The target is a bacterial protein containing a muconolactone isomerase domain, and the binder is an antibody Fv with a heavy and a light chain.

Target sequence: MALFFVRATVTPPAGMPARTLYEIWDREAQAALKAMEAGVIKGLWKVAGQRVVIGILDLPDGDAIDQAIASLPIMQEMGPSVSWEVLPVRPYENFAADLRKAVSGS

Starting design: VH: EVQLEESGPELVKPGASVKISCKASGYDFTDYYINWLRQKPGQGLEWIGWVETFLTRLNEKFKDKATLTADTSSSIVYMHLSSLTSDDNAVYFCTRVDLLESSDYWGEGTLLTVSS VL: DILMTQTPLSLPVSLGDQASISCRSSQSLLNLQGKNLLEWYLQKPGQSPTLLIYKASNRISGVPDRFSGSGSGTDFTLKISRVEAEDLGVYYCFQRFSSPNTFGAGTKLEVK

In silico complex, binder last:
């Protein structure tokens, strides 16, 4: 299992009614809430004032990340309008432990 | 309306394998996470893992014992248990918890008996 | 693995009494969204378990309000304000915070 920071940016097509966007995003939000209940999403935030969502995912690898993203309602219904940044991350405690070893000279 | 129907009791010999099923009905959508639990005789509940269309998550304790799969066309999830011993004697439950709808659904349990 | 410790393991009560069951986790169950991923289940004799409480304090629809969950982090409590005969059985706490998800050993609520 590994941790990934994700950022999804939603850029609706020109002319899409606001209600249509909100209906699609509501289905997406319900799926995301279920993924949090299952432990796939460790945290998820809507960036205030922007069509951006950021989060931390707990999945085995990049294959699992791509599969999870592809399965999302928003990707199924308006995928070309969503862009992603995905960064593998480490618990800071693990990095801190590496530093302690490095400075102890062993 | 939502029902989880487990396959019936299993009596098997040591070393064999078994495939337990859980058929979901009442709402055709299979995007829910179906959990498998077990309960050994006279003991508490133990989480085995969950499965959905694209992903599974398995308790590491069961990595060499259990495999979880889903057949979305039939709305059936499966648990394959291998190299069975009497330590695998238990009732196996499938369940779907839906916190957004404030509901939970359970199979009746599948009794597995491994004859010694 | 997160260890879930329930106390007591057996709780004899008279009908109409208040019952209180404790669950302690070896790690905090508070997620990044500020929610405690702790659930309470009831298993009546000969039946499948049923979910009573999720996210430490939220009752599942149809669960009577005599059931209440409280606590945060590592310490959680289930209270039954007036025990009825239908409340008898084994109560389990369960954490959904990390894999593997784990149950407490159970608390048997029974008439003394």
């Amino acid at each position: 299992m590994a941790l990934f920071f994700v950022r999804a940016t939603v850029t609706p097509p020109a002319g899409m009614p606001a209600r249509t966007l909100y209906e699609i995003w509501d289905r997406e939000a319900q799926a995301a809430l279920k993924a949090m209940e299952a432990g796939v999403i460790k945290g998820l935030w809507k960036v205030a004032g922007q069509r951006v969502v950021i989060g931390i995912l707990d999945l085995p690898d990049g294959d699992a990340i791509d599969q999870a993203i592809a399965s999302l309602p928003i990707m199924q219904e308006m995928g070309p309008s969503v862009s992603w940044e995905v960064l593998p991350v480490r618990p800071y405690e693990n990095f801190a432990a590496d530093l302690r070893k490095a400075v102890s000279g062993s | 309306e939502v029902q989880l129907e487990e396959s019936g009791p299993e009596l098997v010999k040591p070393g064999a394998s078994v495939k337990i099923s859980c058929k979901a009905s009442g709402y055709d959508f299979t995007d829910y996470y179906i959990n498998w639990l077990r309960q050994k005789p006279g003991q508490g509940l133990e989480w085995i893992g969950w499965v959905e269309t694209f992903l599974t998550r398995l308790n590491e304790k069961f990595k060499d014992k259990a495999t979880l799969t889903a057949d979305t066309s039939s709305s059936i999830v499966y648990m394959h248990l291998s190299s069975l011993t009497s330590d695998d004697n238990a009732v196996y439950f499938c369940t779907r918890v839906d916190l957004l709808e404030s509901s939970d659904y359970w199979g009746e349990g599948t009794l597995l008996t491994v004859s010694s | 693995d997160i260890l879930m410790t329930q106390t007591p393991l057996s709780l004899p009560v008279s009908l109409g009494d208040q019952a209180s069951i404790s669950c302690r986790s070896s790690q905090s169950l508070l997620n990044l969204q500020g929610k405690n991923l702790l659930e309470w289940y009831l298993q009546k004799p000969g039946q499948s378990p049923t979910l009573l409480i999720y996210k430490a304090s939220n009752r599942i629809s149809g669960v009577p309000d005599r059931f209440s969950g409280s606590g945060s982090g590592t310490d959680f409590t289930l209270k039954i304000s007036r025990v009825e005969a239908e409340d008898l059985g084994v109560y389990y706490c369960f954490q959904r915070f990390s894999s593997p998800n784990t149950f407490g050993a159970g608390t048997k609520l029974e008439v003394k």

The site takes in a helix running from Gln30 to Ala38, the following loop at Gly39 and Val40, and a strand from Lys42 to Trp45, with Asp58, Gln67 and Ser71 nearby. Binder residues are marked heavy or light and numbered sequentially along each chain, and unmarked residues are the target's. Every structure and binding outcome here is computed, not measured.

## Three loops at once

What comes of heavy F54I + heavy L99D + light L32V? The variant is strongly disfavored by the calculation. In the starting design, heavy Phe54 lies against Gln67 and Ser71, heavy Leu99 against Glu37, and light Leu32 against Lys42, Gly43, Trp45 and Ile56. The variant has no reliable pose. An aspartate beside Glu37 could be repelled, but no single edit can be blamed.

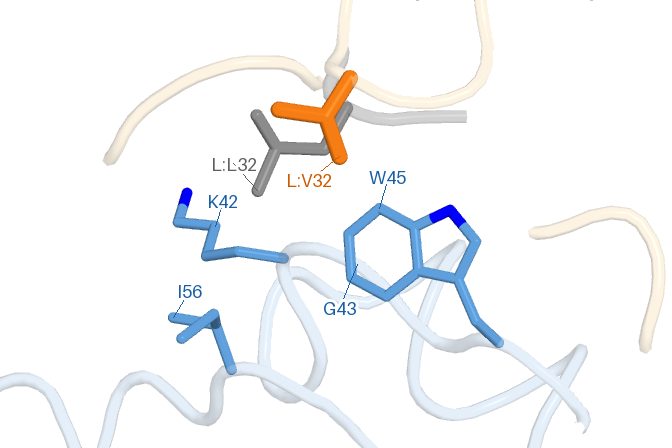
Light L32V laid onto the earlier pose near Lys42, Gly43, Trp45 and Ile56, with the old side chain gray, the new one orange and target residues blue. In every panel, a dashed line is a polar contact in that particular model; the text follows the consensus of the predictions, so the two can differ.

## Leucine at heavy 50

How does heavy W50L fare? It is a poorer predicted binder. Heavy Trp50 covers Ala38 and Val40 and hydrogen bonds to the Ala38 backbone. Leucine is smaller and has no side-chain donor, which may be why the model cannot place this variant with confidence.

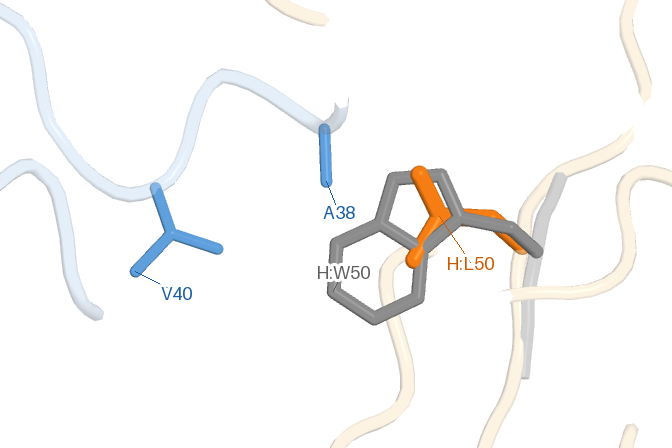
Heavy W50L with Ala38 and Val40.

## A charge reversal at heavy 31

What does heavy D31K do? The modelled interface improves greatly, and this becomes the running best. Heavy Asp31 has no steady contact, and the lysine only grazes Lys34. Elsewhere, the backbones of heavy Leu99 and Leu100 gain hydrogen bonds to Glu37, although heavy Asp98 also comes near that like charge. The benefit seems indirect, perhaps through a better seated CDR-H3.

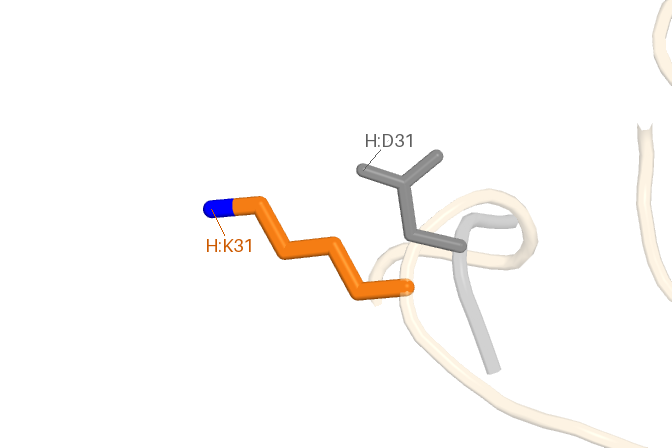
Heavy D31K, with no target residue close enough to draw.

## Aspartate at heavy 33

What happens with heavy Y33D? The variant is far less likely to bind, by the model. Heavy Tyr33 rests on Lys34, Ala35 and Ala38, while the aspartate version yields no dependable pose. A short, charged side chain is probably a poor cover for two alanines.

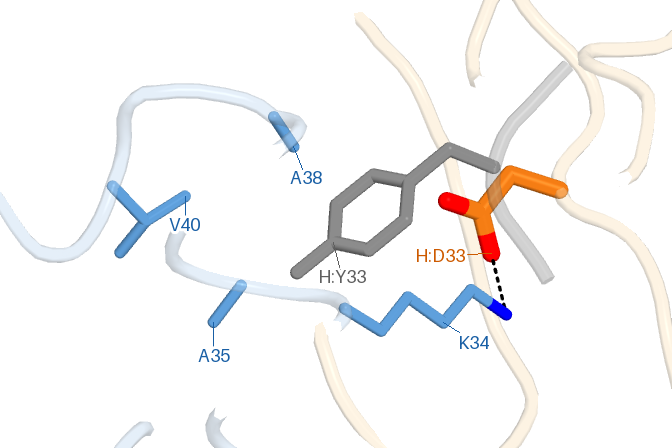
Heavy Y33D with Lys34, Ala35, Ala38 and Val40.

## Aspartate at light 32

How is light L32D received? It is computed to be very unfavorable. Light Leu32 sits against Lys42, Gly43 and Trp45, and without it the pose is uncertain. Although aspartate might pair with Lys42, the result suggests that this spot needs nonpolar contact.

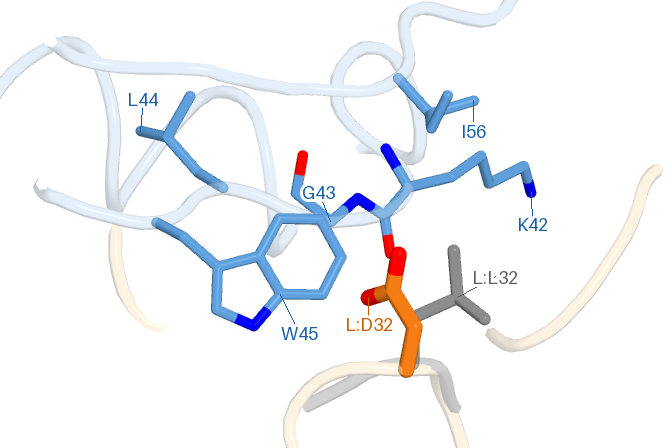
Light L32D laid onto the earlier pose near Lys42, Gly43, Leu44, Trp45 and Ile56.

## Histidine at light 33

What follows from light Q33H? The calculation favors it, making it the new running best. Like the glutamine, histidine touches Met36, Gly43 and Trp45 and hydrogen bonds to the Leu44 backbone. It also packs against Leu44, while light Leu32 loses touch with Gly43. The ring plausibly fills this space better while preserving the bond.

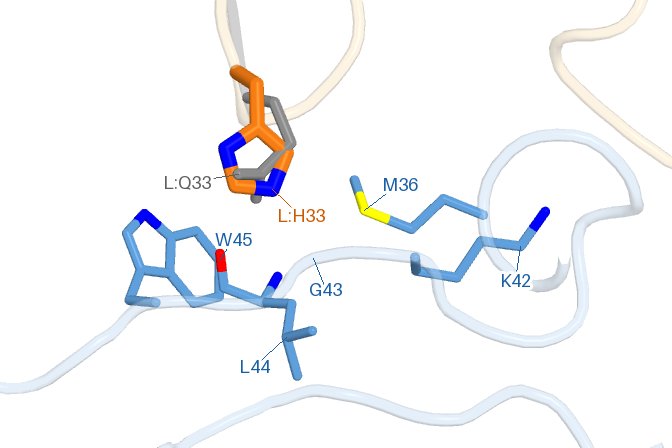
Light Q33H with Met36, Lys42, Gly43, Leu44 and Trp45.

## Three polar side chains

What about heavy K31S + heavy F54Y + light H33N? The modelled interface deteriorates sharply. Heavy Ser31 and Tyr54 make the same contacts as their predecessors, and light Asn33 keeps the bond to Leu44 but no longer packs against it. Heavy Asp98 loses a salt bridge to Lys34, and heavy Leu99 its bond to Glu37. The edits' separate shares are unknown.

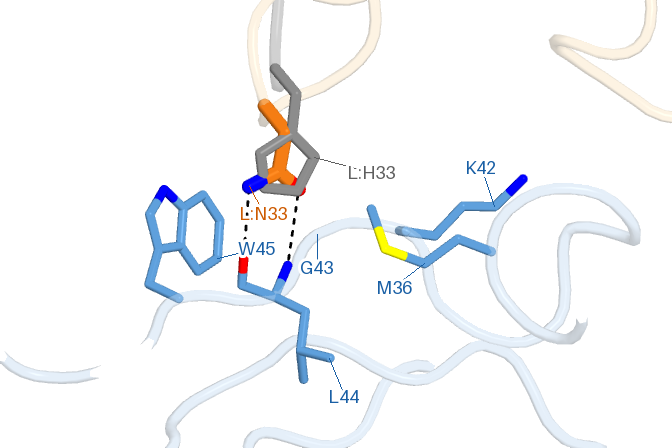
Light H33N with Met36, Lys42, Gly43, Leu44 and Trp45.

## Leucine at heavy 54

Does heavy F54L change the prediction? It comes out about level, so the running best stands. Leucine keeps the phenylalanine's contact with Ser71 and gives up Gln67, suggesting that neither the ring nor that second contact is essential.

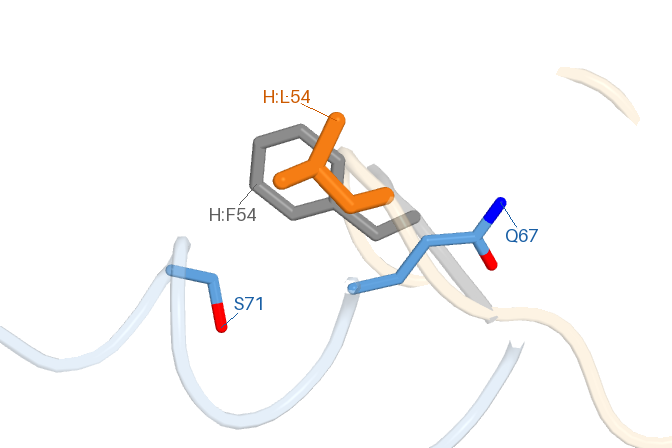
Heavy F54L with Gln67 and Ser71.

## Histidine at heavy 33

How does heavy Y33H compare? It is disfavored by the calculation. Histidine reaches Ala38 but loses the tyrosine's contacts with Lys34 and Ala35. Taken with the aspartate result, this suggests that the helix face needs a large ring to span it.

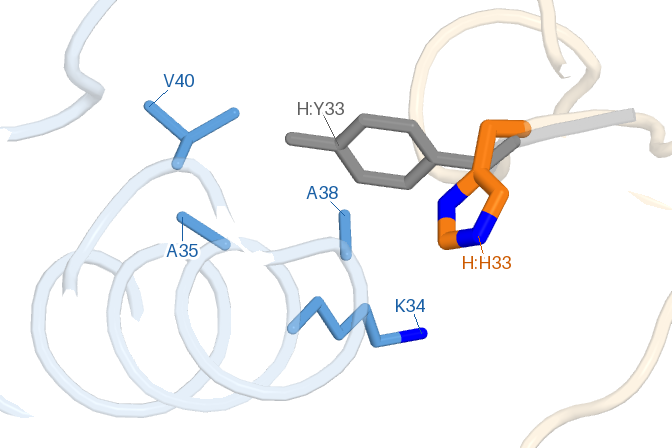
Heavy Y33H with Lys34, Ala35, Ala38 and Val40.

## Proline at heavy 32

What is the effect of heavy Y32P? Predicted binding is much poorer. Heavy Tyr32 only brushes Lys34 in the running best, and proline makes no steady contact. However, heavy Tyr33 comes away from Lys34 and Ala35, and heavy Trp50 stops packing on Ala38. Proline may distort the loop, and a new salt bridge from heavy Arg57 to Asp58 does not compensate.

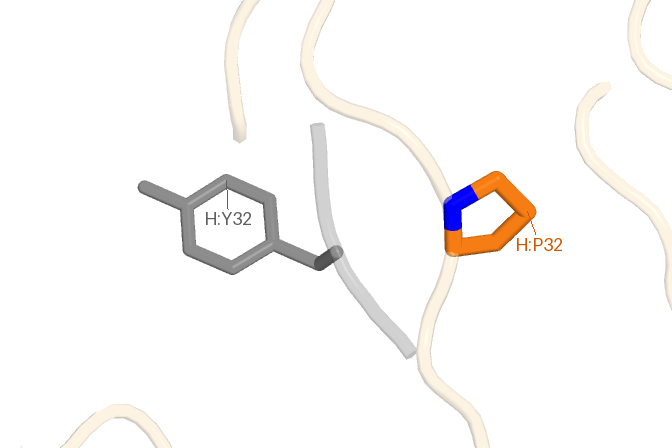
Heavy Y32P, with the old binder laid onto the new pose and no target residue close enough to draw.

## Asparagine at heavy 100

Where does heavy L100N lead? The calculation disfavors it heavily. Heavy Leu100 lies against Leu33 and Lys34, with its backbone bonded to Glu37. Asparagine trades all this for a hydrogen bond to Gln30, and heavy Asp98 and Leu99 lose their links to Lys34 and Glu37. The leucine appears to anchor the loop through nonpolar contact.

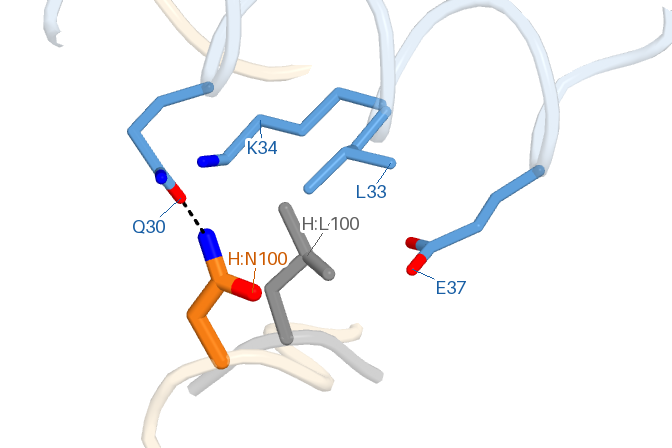
Heavy L100N with Gln30, Leu33, Lys34 and Glu37.

## Phenylalanine at heavy 57

What does heavy R57F bring? By the model, binding becomes much less likely. Heavy Arg57 hydrogen bonds to the backbones of Gly39 and Asp58, whereas phenylalanine only leans on Met1. Heavy Lys31 and Tyr32 gain contacts with Lys34, but heavy Asp98 loses its salt bridge there. The missing donors probably matter most, since a phenyl ring cannot satisfy backbone carbonyls.

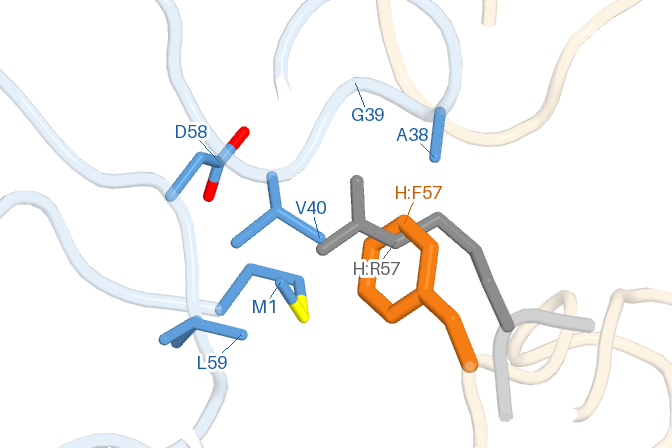
Heavy R57F with Met1, Ala38, Gly39, Val40, Asp58 and Leu59.

## Valine at light 56

Does light A56V register? The prediction is essentially unchanged, and the edit is not kept. Neither side chain makes steady contact with the target, and light Leu32 regains Gly43 to no evident effect.

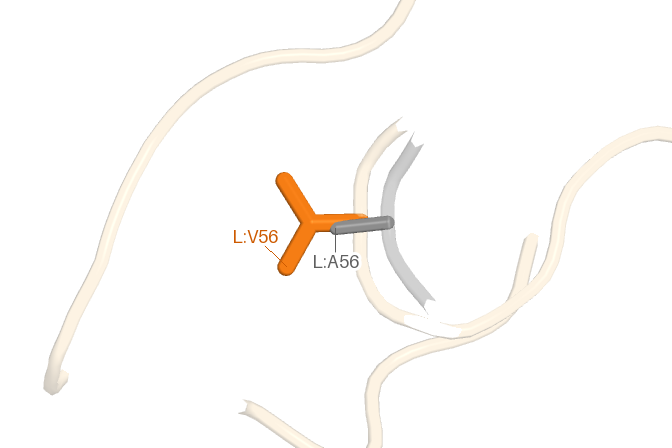
Light A56V, with no target residue close enough to draw.

## Heavy 52, heavy 102 and light 60

How does heavy E52N + heavy S102E + light I60L turn out? It is a better predicted binder, and all three edits enter the running best. None of these positions touches the target steadily, before or after. Heavy Phe54 even loses its contact with Gln67, and light Arg96 its packing on Glu37. The contacts do not explain the gain, and no one edit can take the credit.

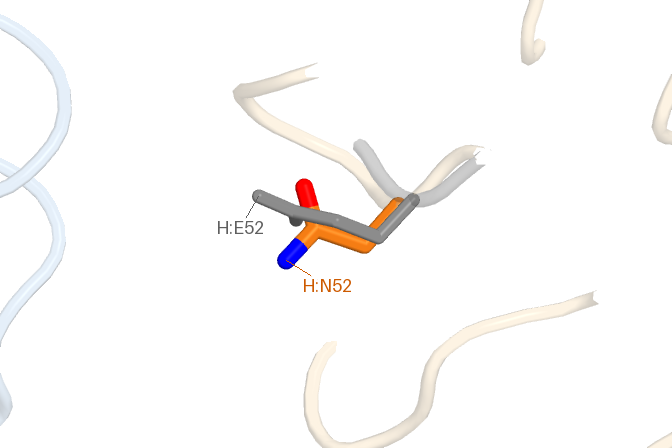
Heavy E52N, with no target residue close enough to draw.

## Heavy 50 in a new background

What does heavy W50L do in this running best? It is computed to be strongly unfavorable. Leucine still touches Ala38 but loses the backbone hydrogen bond and the contact with Val40. Heavy Leu55 picks up Val40 and heavy Arg57 forms a salt bridge with Asp58, yet these seem no substitute for the tryptophan's breadth and donor.

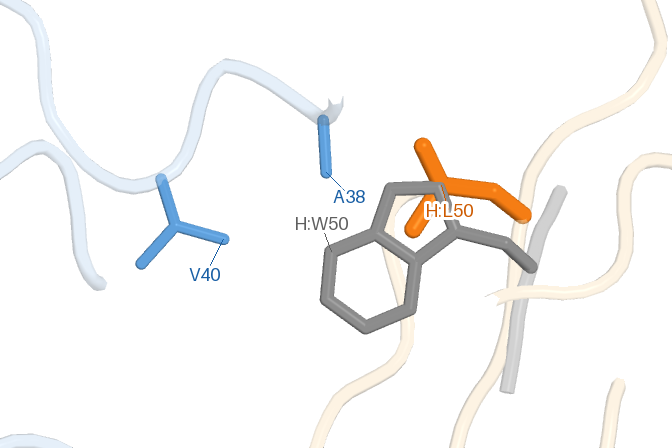
Heavy W50L with Ala38 and Val40.

## Glutamine at light 33

What results from the reversion light H33Q? The modelled interface deteriorates. Glutamine keeps the hydrogen bond to Leu44 but not the packing against it, while light Leu32 returns to Gly43. This mirrors the earlier swap and supports the idea that the ring's extra contact counts.

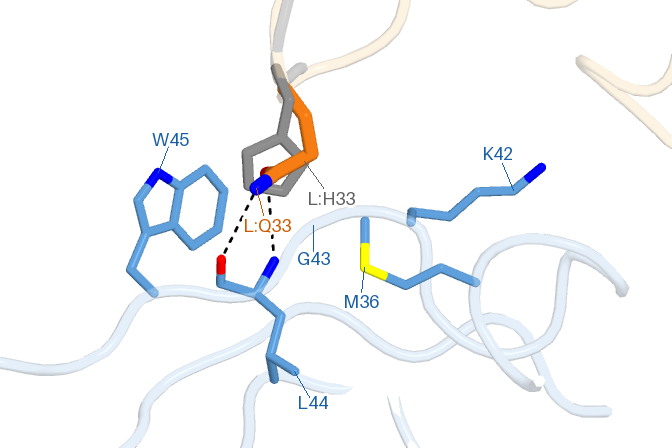
Light H33Q with Met36, Lys42, Gly43, Leu44 and Trp45.

## Arginine at heavy 100

How does the model treat heavy L100R? The variant is a far poorer predicted binder. Heavy Leu100 now touches Gln30, Leu33 and Lys34 and bonds to Glu37 through its backbone. Arginine keeps only Leu33 and puts a positive charge near Lys34, so repulsion probably compounds the lost packing.

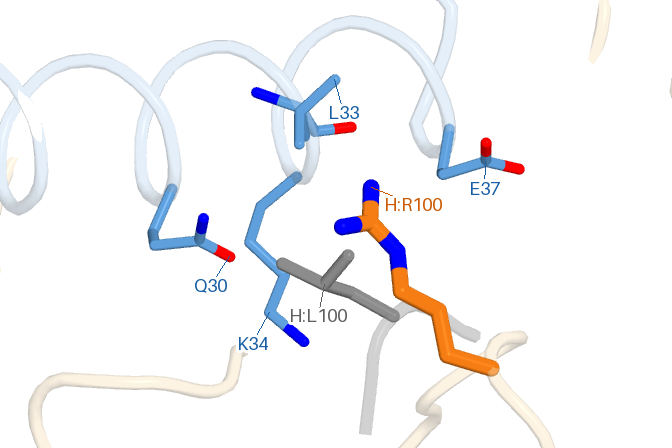
Heavy L100R with Gln30, Leu33, Lys34 and Glu37.

## Serine at light 33

What does light H33S do? It is strongly disfavored by the calculation. Serine just grazes Met36, giving up the histidine's contacts with Gly43, Leu44 and Trp45 and its hydrogen bond. It is apparently too short to reach the strand.

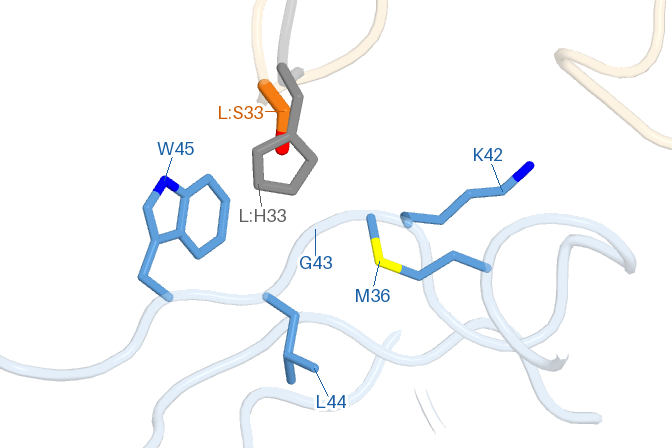
Light H33S with Met36, Lys42, Gly43, Leu44 and Trp45.

## What this target wants

The best design overall carries heavy D31K + heavy E52N + heavy S102E + light Q33H + light I60L. It is a far better predicted binder than the start, with a confidently modelled interface.

Final design: VH: EVQLEESGPELVKPGASVKISCKASGYDFTKYYINWLRQKPGQGLEWIGWVNTFLTRLNEKFKDKATLTADTSSSIVYMHLSSLTSDDNAVYFCTRVDLLEESDYWGEGTLLTVSS VL: DILMTQTPLSLPVSLGDQASISCRSSQSLLNLHGKNLLEWYLQKPGQSPTLLIYKASNRLSGVPDRFSGSGSGTDFTLKISRVEAEDLGVYYCFQRFSSPNTFGAGTKLEVK

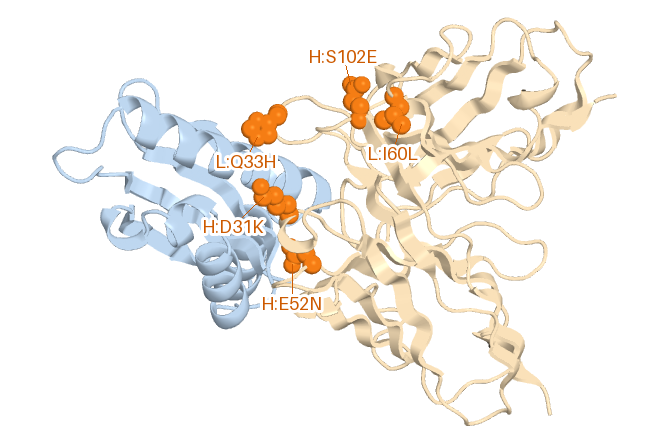
The final complex, with the target pale blue, the binder pale orange and side chains that differ from the start as orange spheres.

Along the helix, the predictions favor broad or nonpolar side chains: heavy Tyr33 across Lys34, Ala35 and Ala38, heavy Trp50 over Ala38 and Val40, and heavy Leu100 against Leu33. In the final model, heavy Asp98 and Glu101 pair with Lys34, and the CDR-H3 backbone bonds to Glu37. Lysine is preferred to aspartate at heavy 31, despite scarcely touching the target.

Exposed target backbone calls for hydrogen bond partners, supplied by heavy Trp50 at Ala38, heavy Arg57 at Gly39 and Asp58, and light His33 at Leu44. On the strand, the predictions favor that histidine, which both bonds and packs, alongside leucine at light 32. Heavy 54 accepts either phenylalanine or leucine.

The changes to avoid, by the model, are aspartate at heavy 33 or light 32, polar or positive side chains at heavy 100, proline at heavy 32, loss of the donor at heavy 57, and smaller side chains at heavy 33, heavy 50 or light 33.